# Nanobody swaps against a Streptococcus GNAT family acetyltransferase

Target, a Streptococcus acetyltransferase (GNAT) family protein: MAITGIEQADILEIDKQVRLRRYDGQHDFSFEWHQDLELVWLIDGDQERYSLDLLNRMYDYLSKNGECYFIEIFEDNQFIPIGDVTLFADDFAIAIGDKRYWKKGIGTKVLQRMIERAREVGLEEIPVEEIYDWNTGPRKLFEKCGFEAVEKTKKGWSYKMIL

Starting nanobody, numbered sequentially along the chain: QVQLVESGGGLVQAGGSLRLSCAASGSIFFILRAGWYRQAPGKERELVAAISNDGSTNYADSVKGRFTISRDNAKNTVYLQMNSLKPEDTAVYYCNFKVKQSFYRGTNKEDYWGKGTPVTVSS

In silico complex, binder last:
């Protein structure tokens, strides 16, 4: 979904192994990621497994309100989805659902590419509504990429990056 | 602002039935988990029944087999069917919604409580 009057790209290239592919309405493969309570706790601050109804509503929301992409890895001569990333005018969200690819530097590559995308579409900043106090991995990732804490929230801090 | 409104309470004879409803005013994106709690005079508020977004339910031992929680996601409404009521079920019944107000992966207001609906079961 366009957020600044510039059309969402079909593919955002990163390197030979990682790309971002525009959400196309098909997300059934992500259901298993959202059955993992560790993942759900990190991304939502909650321990409720997703129903199919919740999963469908989530991607409908992401794709209607922002530029929603699947994070894809080139493996076995094809790209496979391992997570998602969405750029909104007023927030930013990233989740790597396939734990095999955690701590492999992929989050950094994705965030850096999305910072570039935010500049391409003319945003002046990338706000992040909240990063939870207990969610240290994302906090360190965002800080490493140039995001700074702005104000205390109920469960953590808001962040932003000036572009 | 979201406000929860309970209805369906009142006075009923032992052995009777009541159906409580809880609906949200205002914008609720998605109810992750809803529950009914009750509080009798001089006692702490206790969980009666809960229902998760996948439809799984949890009941207090004292109401199992007599009470049924259900939800209608299209209406953002949660129900408690109370059958075979006993005088010890007398309490003020409160609904609680744990809500996801957006999918920004951040916190919105997550918990809403109703003002309560009194239920009196006479012998």
């Amino acid at each position: 979904m366009a957020i600044t009057g510039i059309e969402q790209a079909d593919i955002l290239e990163i390197d030979k192994q990682v790309r971002l592919r525009r959400y196309d309405g098909q997300h059934d493969f992500s259901f298993e990621w959202h059955q993992d309570l560790e993942l759900v706790w990190l991304i939502d601050g909650d321990q409720e497994r997703y129903s199919l109804d919740l999963l469908n509503r989530m991607y409908d929301y992401l794709s209607k309100n922002g530029e929603c992409y699947f994070i894809e890895i080139f493996e076995d001569n094809q790209f496979i989805p391992i997570g998602d990333v969405t750029l909104f005018a007023d927030d930013f969200a990233i989740a790597i659902g396939d734990k095999r690819y955690w701590k492999k530097g992929i989050g950094t590559k994705v965030l850096q590419r999305m910072i570039e995308r935010a500049r391409e579409v003319g945003l002046e900043e990338i706000p992040v509504e909240e990063i939870y106090d207990w969610n240290t991995g994302p906090r360190k990732l965002f800080e490493k990429c140039g995001f700074e804490a702005v104000e205390k929230t109920k469960k953590g801090w808001s962040y932003k990056m000036i572009l | 602002q979201v406000q929860l409104v309970e209805s369906g309470g009142g006075l009923v004879q032992a052995g009777g039935s009541l159906r409580l409803s809880c609906a949200a005013s205002g914008s609720i994106f998605f109810i992750l988990r809803a529950g009914w709690y009750r509080q009798a005079p001089g006692k702490e508020r206790e969980l009666v029944a809960a229902i998760s977004n996948d439809g799984s339910t949890n009941y207090a031992d004292s109401v199992k087999g007599r009470f049924t929680i259900s939800r209608d996601n299209a209406k953002n409404t949660v129900y408690l069917q109370m059958n075979s009521l006993k005088p010890e079920d007398t309490a003020v019944y409160y609904c609680n919604f744990k809500v996801k107000q957006s999918f920004y992966r951040g916190t919105n207001k997550e918990d809403y409580w109703g003002k309560g609906t009194p239920v009196t079961v006479s012998s």

All structures and binding outcomes here are computed predictions, not measurements.

Trial 1. T107→E replaces a CDR3 threonine that hydrogen-bonds to target E130. Predicted affinity is essentially unchanged, and the starting design remains the baseline. The glutamate loses that bond and only grazes target Y132, suggesting that the bond contributes little.

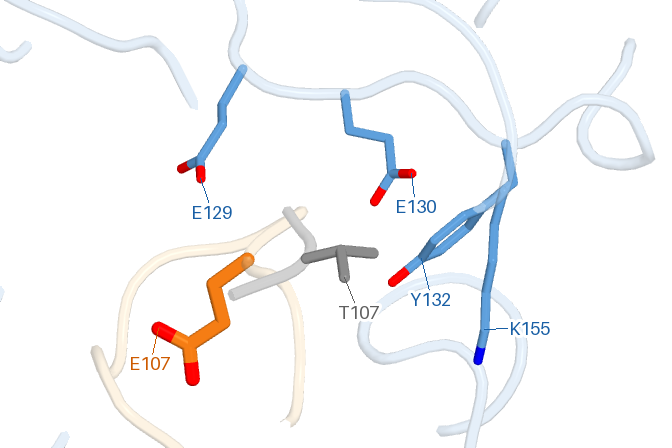
T107→E, with the old side chain in gray, the new one in orange and target E129, E130, Y132 and K155 in blue. In every panel, a dashed line is a polar contact in that particular model; the text counts only contacts that most of the models share.

Trial 2. N53→H changes a CDR2 asparagine that hydrogen-bonds to target S51 and the backbone of R49 and S51. The modelled interface deteriorates, and the swap is dropped. No reliable pose emerges; the ring may be unable to reproduce the small amide's bonds.

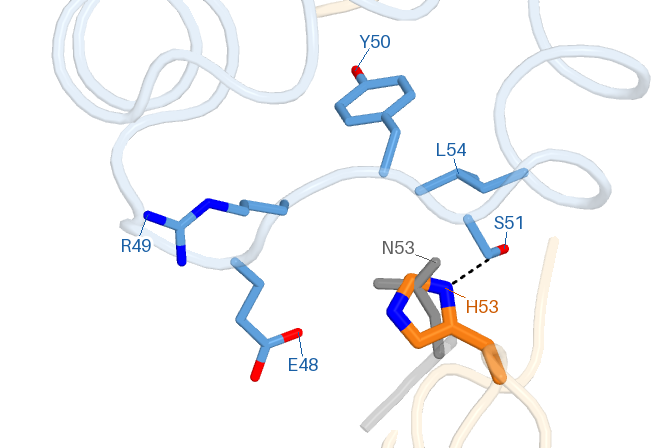
N53→H beside target R49, Y50 and S51.

Trial 3. F30→W/F103→I/G106→L alters CDR1 and CDR3. On the target, F30 rests against L54 and R57, F103 covers L54, M58 and Y61, and G106 brushes E130 and Y132. The combination is expected to hurt and is not kept. The nanobody's placement becomes uncertain, and no single swap can be blamed.

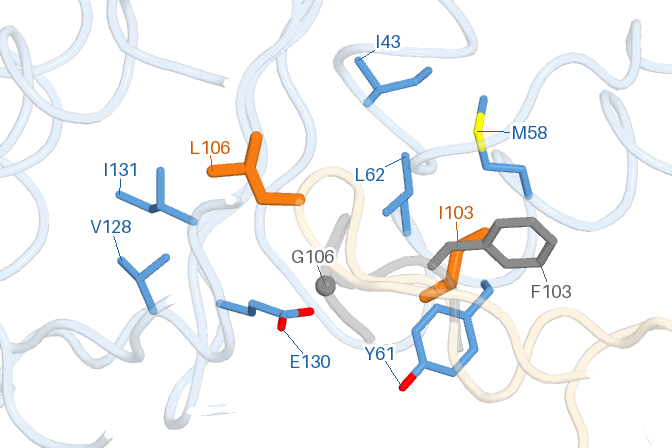
G106→L and F103→I with target M58, Y61, V128 and E130.

Trial 4. F103→D puts an acid in place of the ring lying on target L54, M58 and Y61. Predicted affinity falls, so the baseline stands. There is no dependable pose, but a short, charged side chain probably suits this largely nonpolar patch poorly.

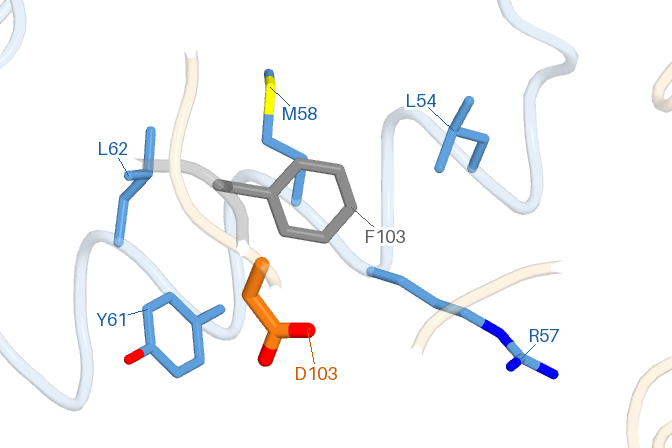
F103→D near target L54, M58 and Y61.

Trial 5. Y104→K/R105→M/T107→R changes three CDR3 residues. Y104 contacts target F88 and D91, R105 touches target I43 and pairs with D84, and T107 bonds to target E130. The modelled interface improves, making this the baseline. K104 keeps the tyrosine's partners, reaches target Y61 and forms a salt bridge with D90. M105 lies against target V128, I131 and F142, with a backbone bond to F92, while R107 pairs with target E129. The new positive charges plausibly complement these acids, though the swaps' shares cannot be separated.

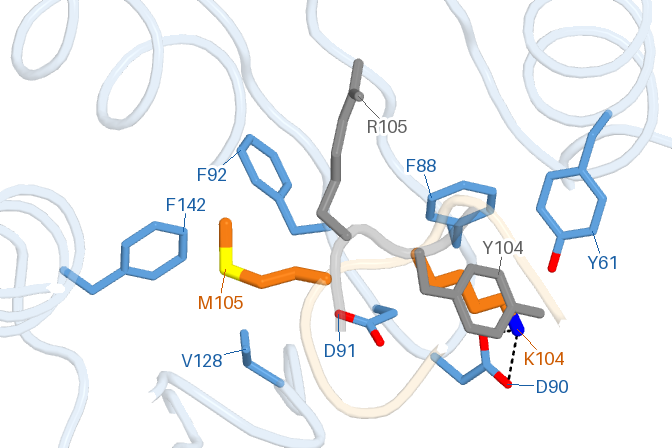
R105→M and Y104→K among target F88, D90, D91, F92 and F142.

Trial 6. Q101→E changes a CDR3 residue with no persistent target contact. The swap is predicted to diminish binding and is discarded. The glutamate finds no stable partner either, while binder S102, F103 and M105 lose contact with target Y61, Y50 and I131, respectively. Direct contacts do not explain this; added negative charge near an acidic surface might.

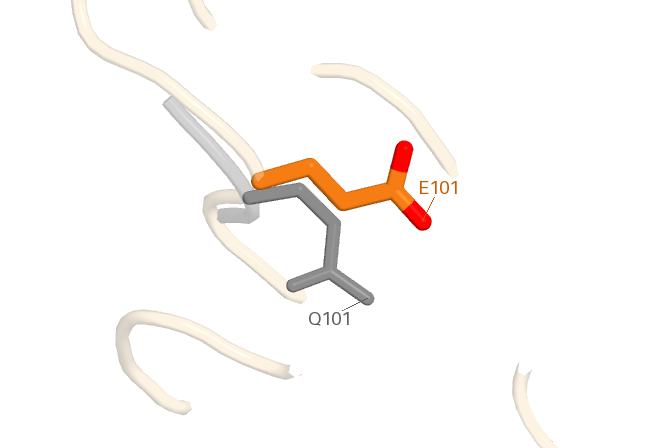
Q101→E, with no target residue close enough to draw.

Trial 7. F29→L replaces a CDR1 ring resting on target R57 and Y61. Predicted affinity rises, and the leucine joins the baseline. It keeps both contacts and adds a backbone hydrogen bond to R57. Binder R33 gains a salt bridge to target D46, while binder K98 and R107 lose theirs. The smaller side chain may let the loops settle more favorably.

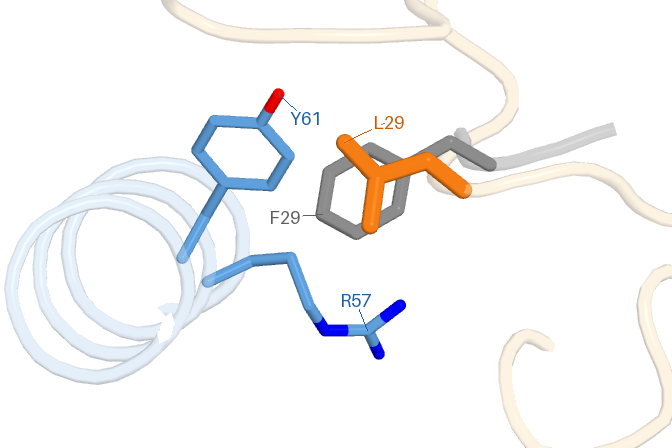
F29→L against target R57 and Y61.

Trial 8. F103→Y adds a hydroxyl to the ring nestled among target L54, R57, M58 and Y61. The modelled interface deteriorates sharply, so phenylalanine stays. Without a trustworthy pose the cause is uncertain, but the patch may lack room or a bonding partner for the hydroxyl.

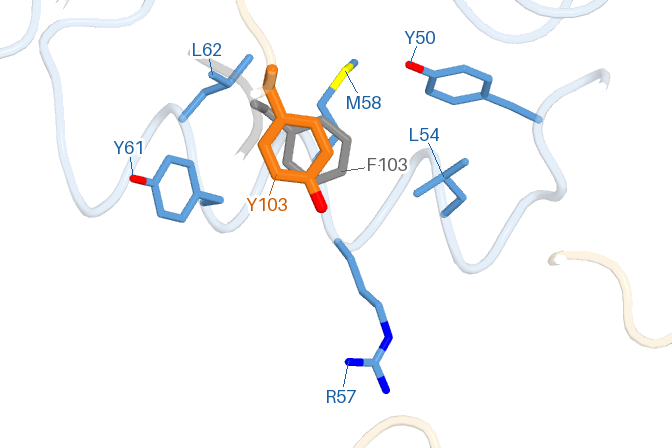
F103→Y among target L54, R57, M58 and Y61.

Trial 9. G106→I adds a branched side chain where the binder's backbone bonds to that of target E130. This is expected to hurt badly and is set aside. The isoleucine loses the bond and merely skims E130. Glycine's small size or flexibility probably allows the close approach.

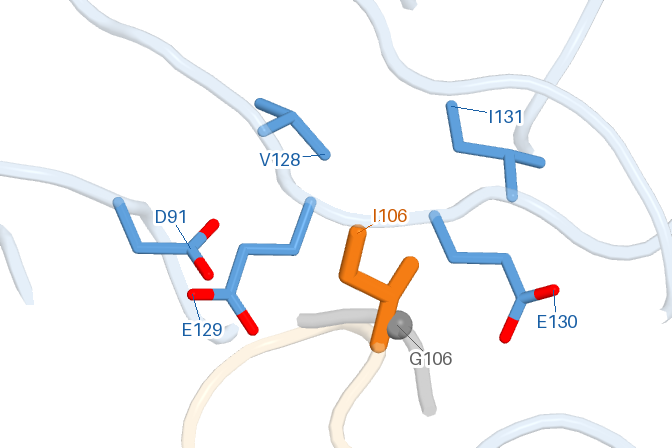
G106→I beside target E129, E130 and I131.

Trial 10. M105→R/K109→S edits CDR3. M105 contacts target F92, V128 and F142, while K109 pairs with target D46 and bonds to the backbone of D44 and G45. Together they are predicted to boost binding, and both enter the baseline. R105 forms a salt bridge with target D84, hydrogen-bonds to H34 and Y59, and lies along I43, M58 and A95. S109 hydrogen-bonds to target D46, which binder L32 and K100 now also reach, although binder L29 loses its contacts. Arginine seems to suit a partly polar pocket, and serine may help the loop fit.

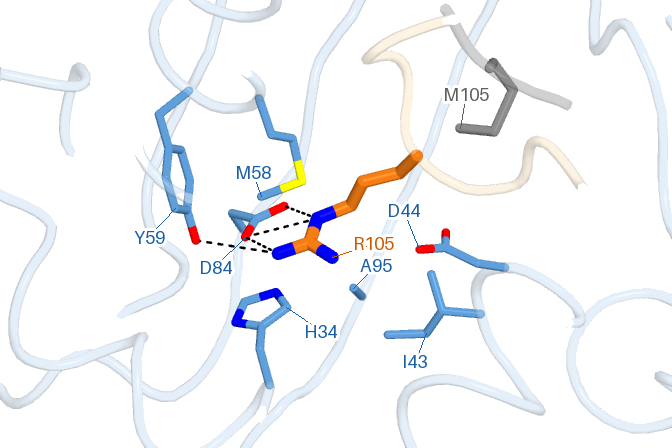
M105→R with target H34, I43, Y59 and D84, the old binder laid onto the new pose.

Trial 11. N53→L/D54→H changes CDR2, where N53 bonds to target R49 and S51, and D54 leans on S51. Predicted affinity falls steeply, and neither swap is retained. L53 touches S51 without bonding, H54 picks up a bond to the R49 backbone, and binder S52 loses its bond to target E48. A disrupted polar network is a likely cause, consistent with trial 2.

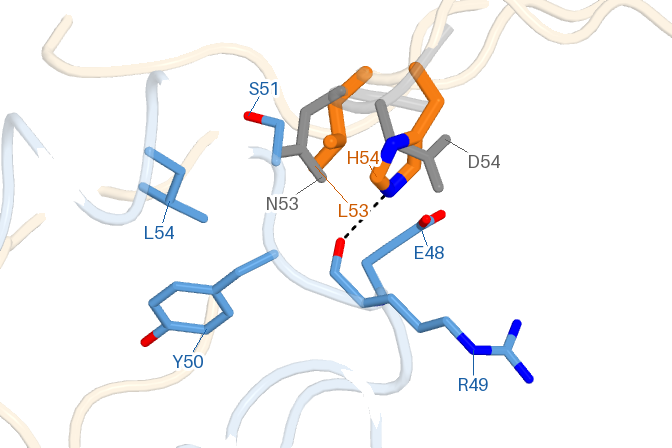
N53→L/D54→H near target E48, R49 and S51.

Trial 12. R105→I replaces the arginine bonded to target H34, Y59 and D84. The modelled interface deteriorates greatly, leaving the baseline as it is. The pose shifts, isoleucine sits against target F92 and F142, and binder L32 leaves target D46 and E48. Isoleucine presumably lacks the reach and polar groups for arginine's pocket.

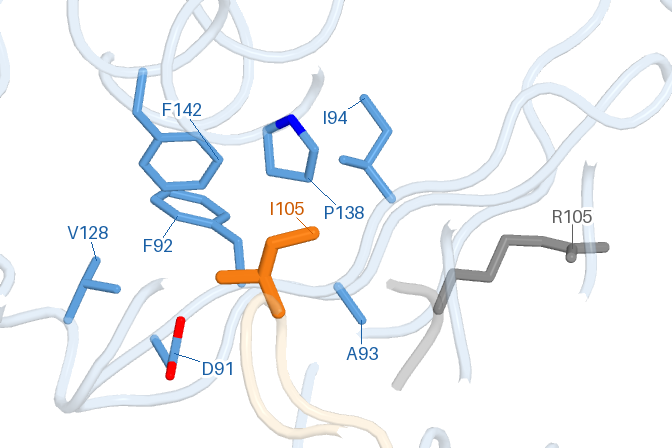
R105→I with target F92 and F142, the old binder overlaid on the new pose.

Trial 13. R105→Q puts a neutral amide in place of the same partner of target D84. It is predicted to diminish binding severely, so arginine remains. The pose again moves, with glutamine touching target A93 and V128 and bonding to the backbone of F92 and I94. Polarity alone apparently cannot replace arginine's length and charge.

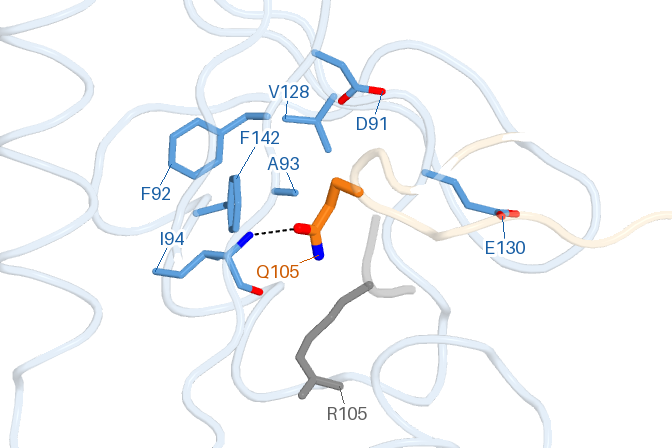
R105→Q with target F92, A93, I94 and V128, the old binder overlaid on the new pose.

Trial 14. L32→H/N108→E/E110→W spans CDR1 and CDR3. L32 touches target D46 and E48, N108 hydrogen-bonds to target D44, G45, D46, Y132 and K155, and E110 pairs with target K154. Predicted affinity falls, and the set is dropped. H32 retains only E48, E108 gains a salt bridge to K155 but loses the G45 and D46 bonds, and W110 has no lasting contact. CDR2 also loses hydrogen bonds, so the cost may be spread across several sites.

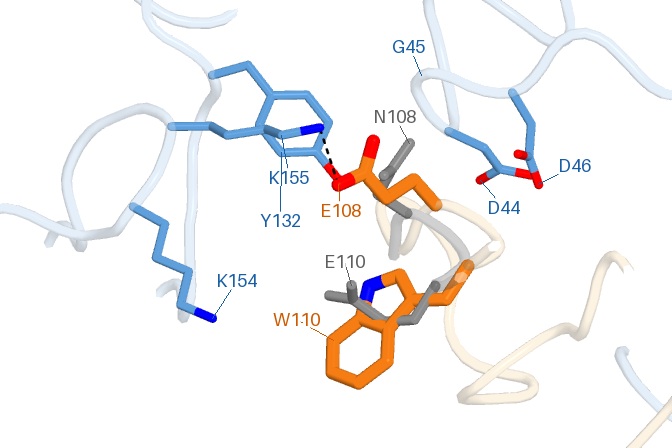
N108→E and E110→W near target D44, D46, K154 and K155.

Trial 15. F103→E replaces the ring now contacting target L54, R57 and Y61. The swap is expected to hurt and is not adopted. Glutamate still touches Y61 and pairs with R57 but leaves L54, and binder K104 loses its bridge to target D90. The new charge pair seemingly cannot repay the lost nonpolar packing.

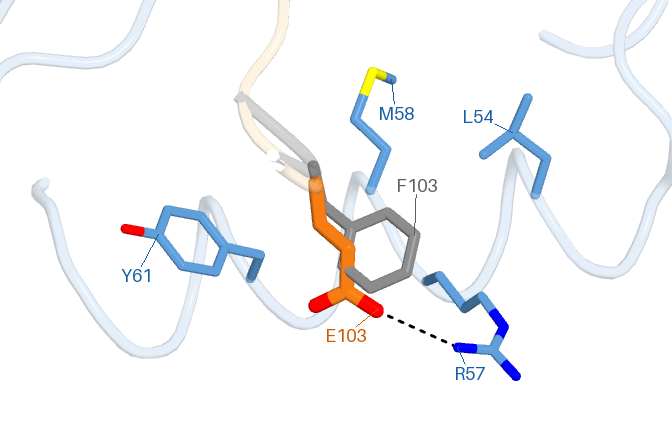
F103→E beside target L54, R57 and Y61.

Trial 16. L32→I/F103→I/E110→F changes the leucine on target D46 and E48, the ring on target L54, R57 and Y61, and the acid paired with target K154. Predicted affinity falls a long way, and the baseline holds. I32 keeps both partners, I103 trades L54 for target M58, and F110 finds no consistent contact. Losing the ring or the salt bridge could matter, but neither is isolated here.

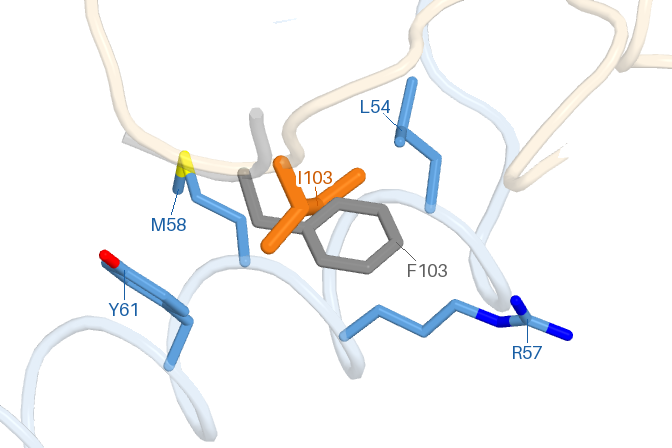
F103→I among target L54, R57, M58 and Y61.

The best design comes from trial 10 and carries F29→L/Y104→K/T107→R/K109→S, with position 105 back to arginine. Its interface is confidently modelled, and its predicted affinity is far above the start's.

Final nanobody: QVQLVESGGGLVQAGGSLRLSCAASGSILFILRAGWYRQAPGKERELVAAISNDGSTNYADSVKGRFTISRDNAKNTVYLQMNSLKPEDTAVYYCNFKVKQSFKRGRNSEDYWGKGTPVTVSS

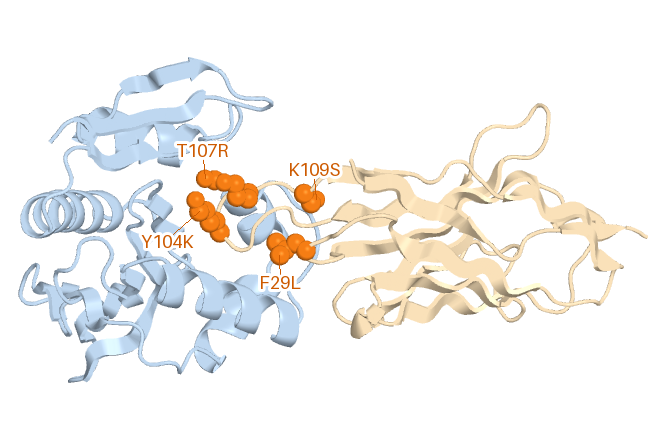
The final complex, with the target in pale blue, the binder in pale orange and side chains that differ from the start as orange spheres.

Against this target, the predictions favor an interface led by CDR3. Single swaps support phenylalanine at 103 for the patch around target L54 and Y61, arginine at 105 for the pocket at target D84, and glycine at 106 for a close backbone approach. Positive K104 and R107 face target D90, D91 and E129, and small polar N108 and S109 bond around target D46, though support for these comes from combined swaps. Outside CDR3, the models prefer asparagine at binder position 53 for hydrogen bonding and leucine over phenylalanine at 29. They disfavor acids at 101 and 103, tyrosine at 103, isoleucine or glutamine at 105, bulk at 106 and histidine at 53.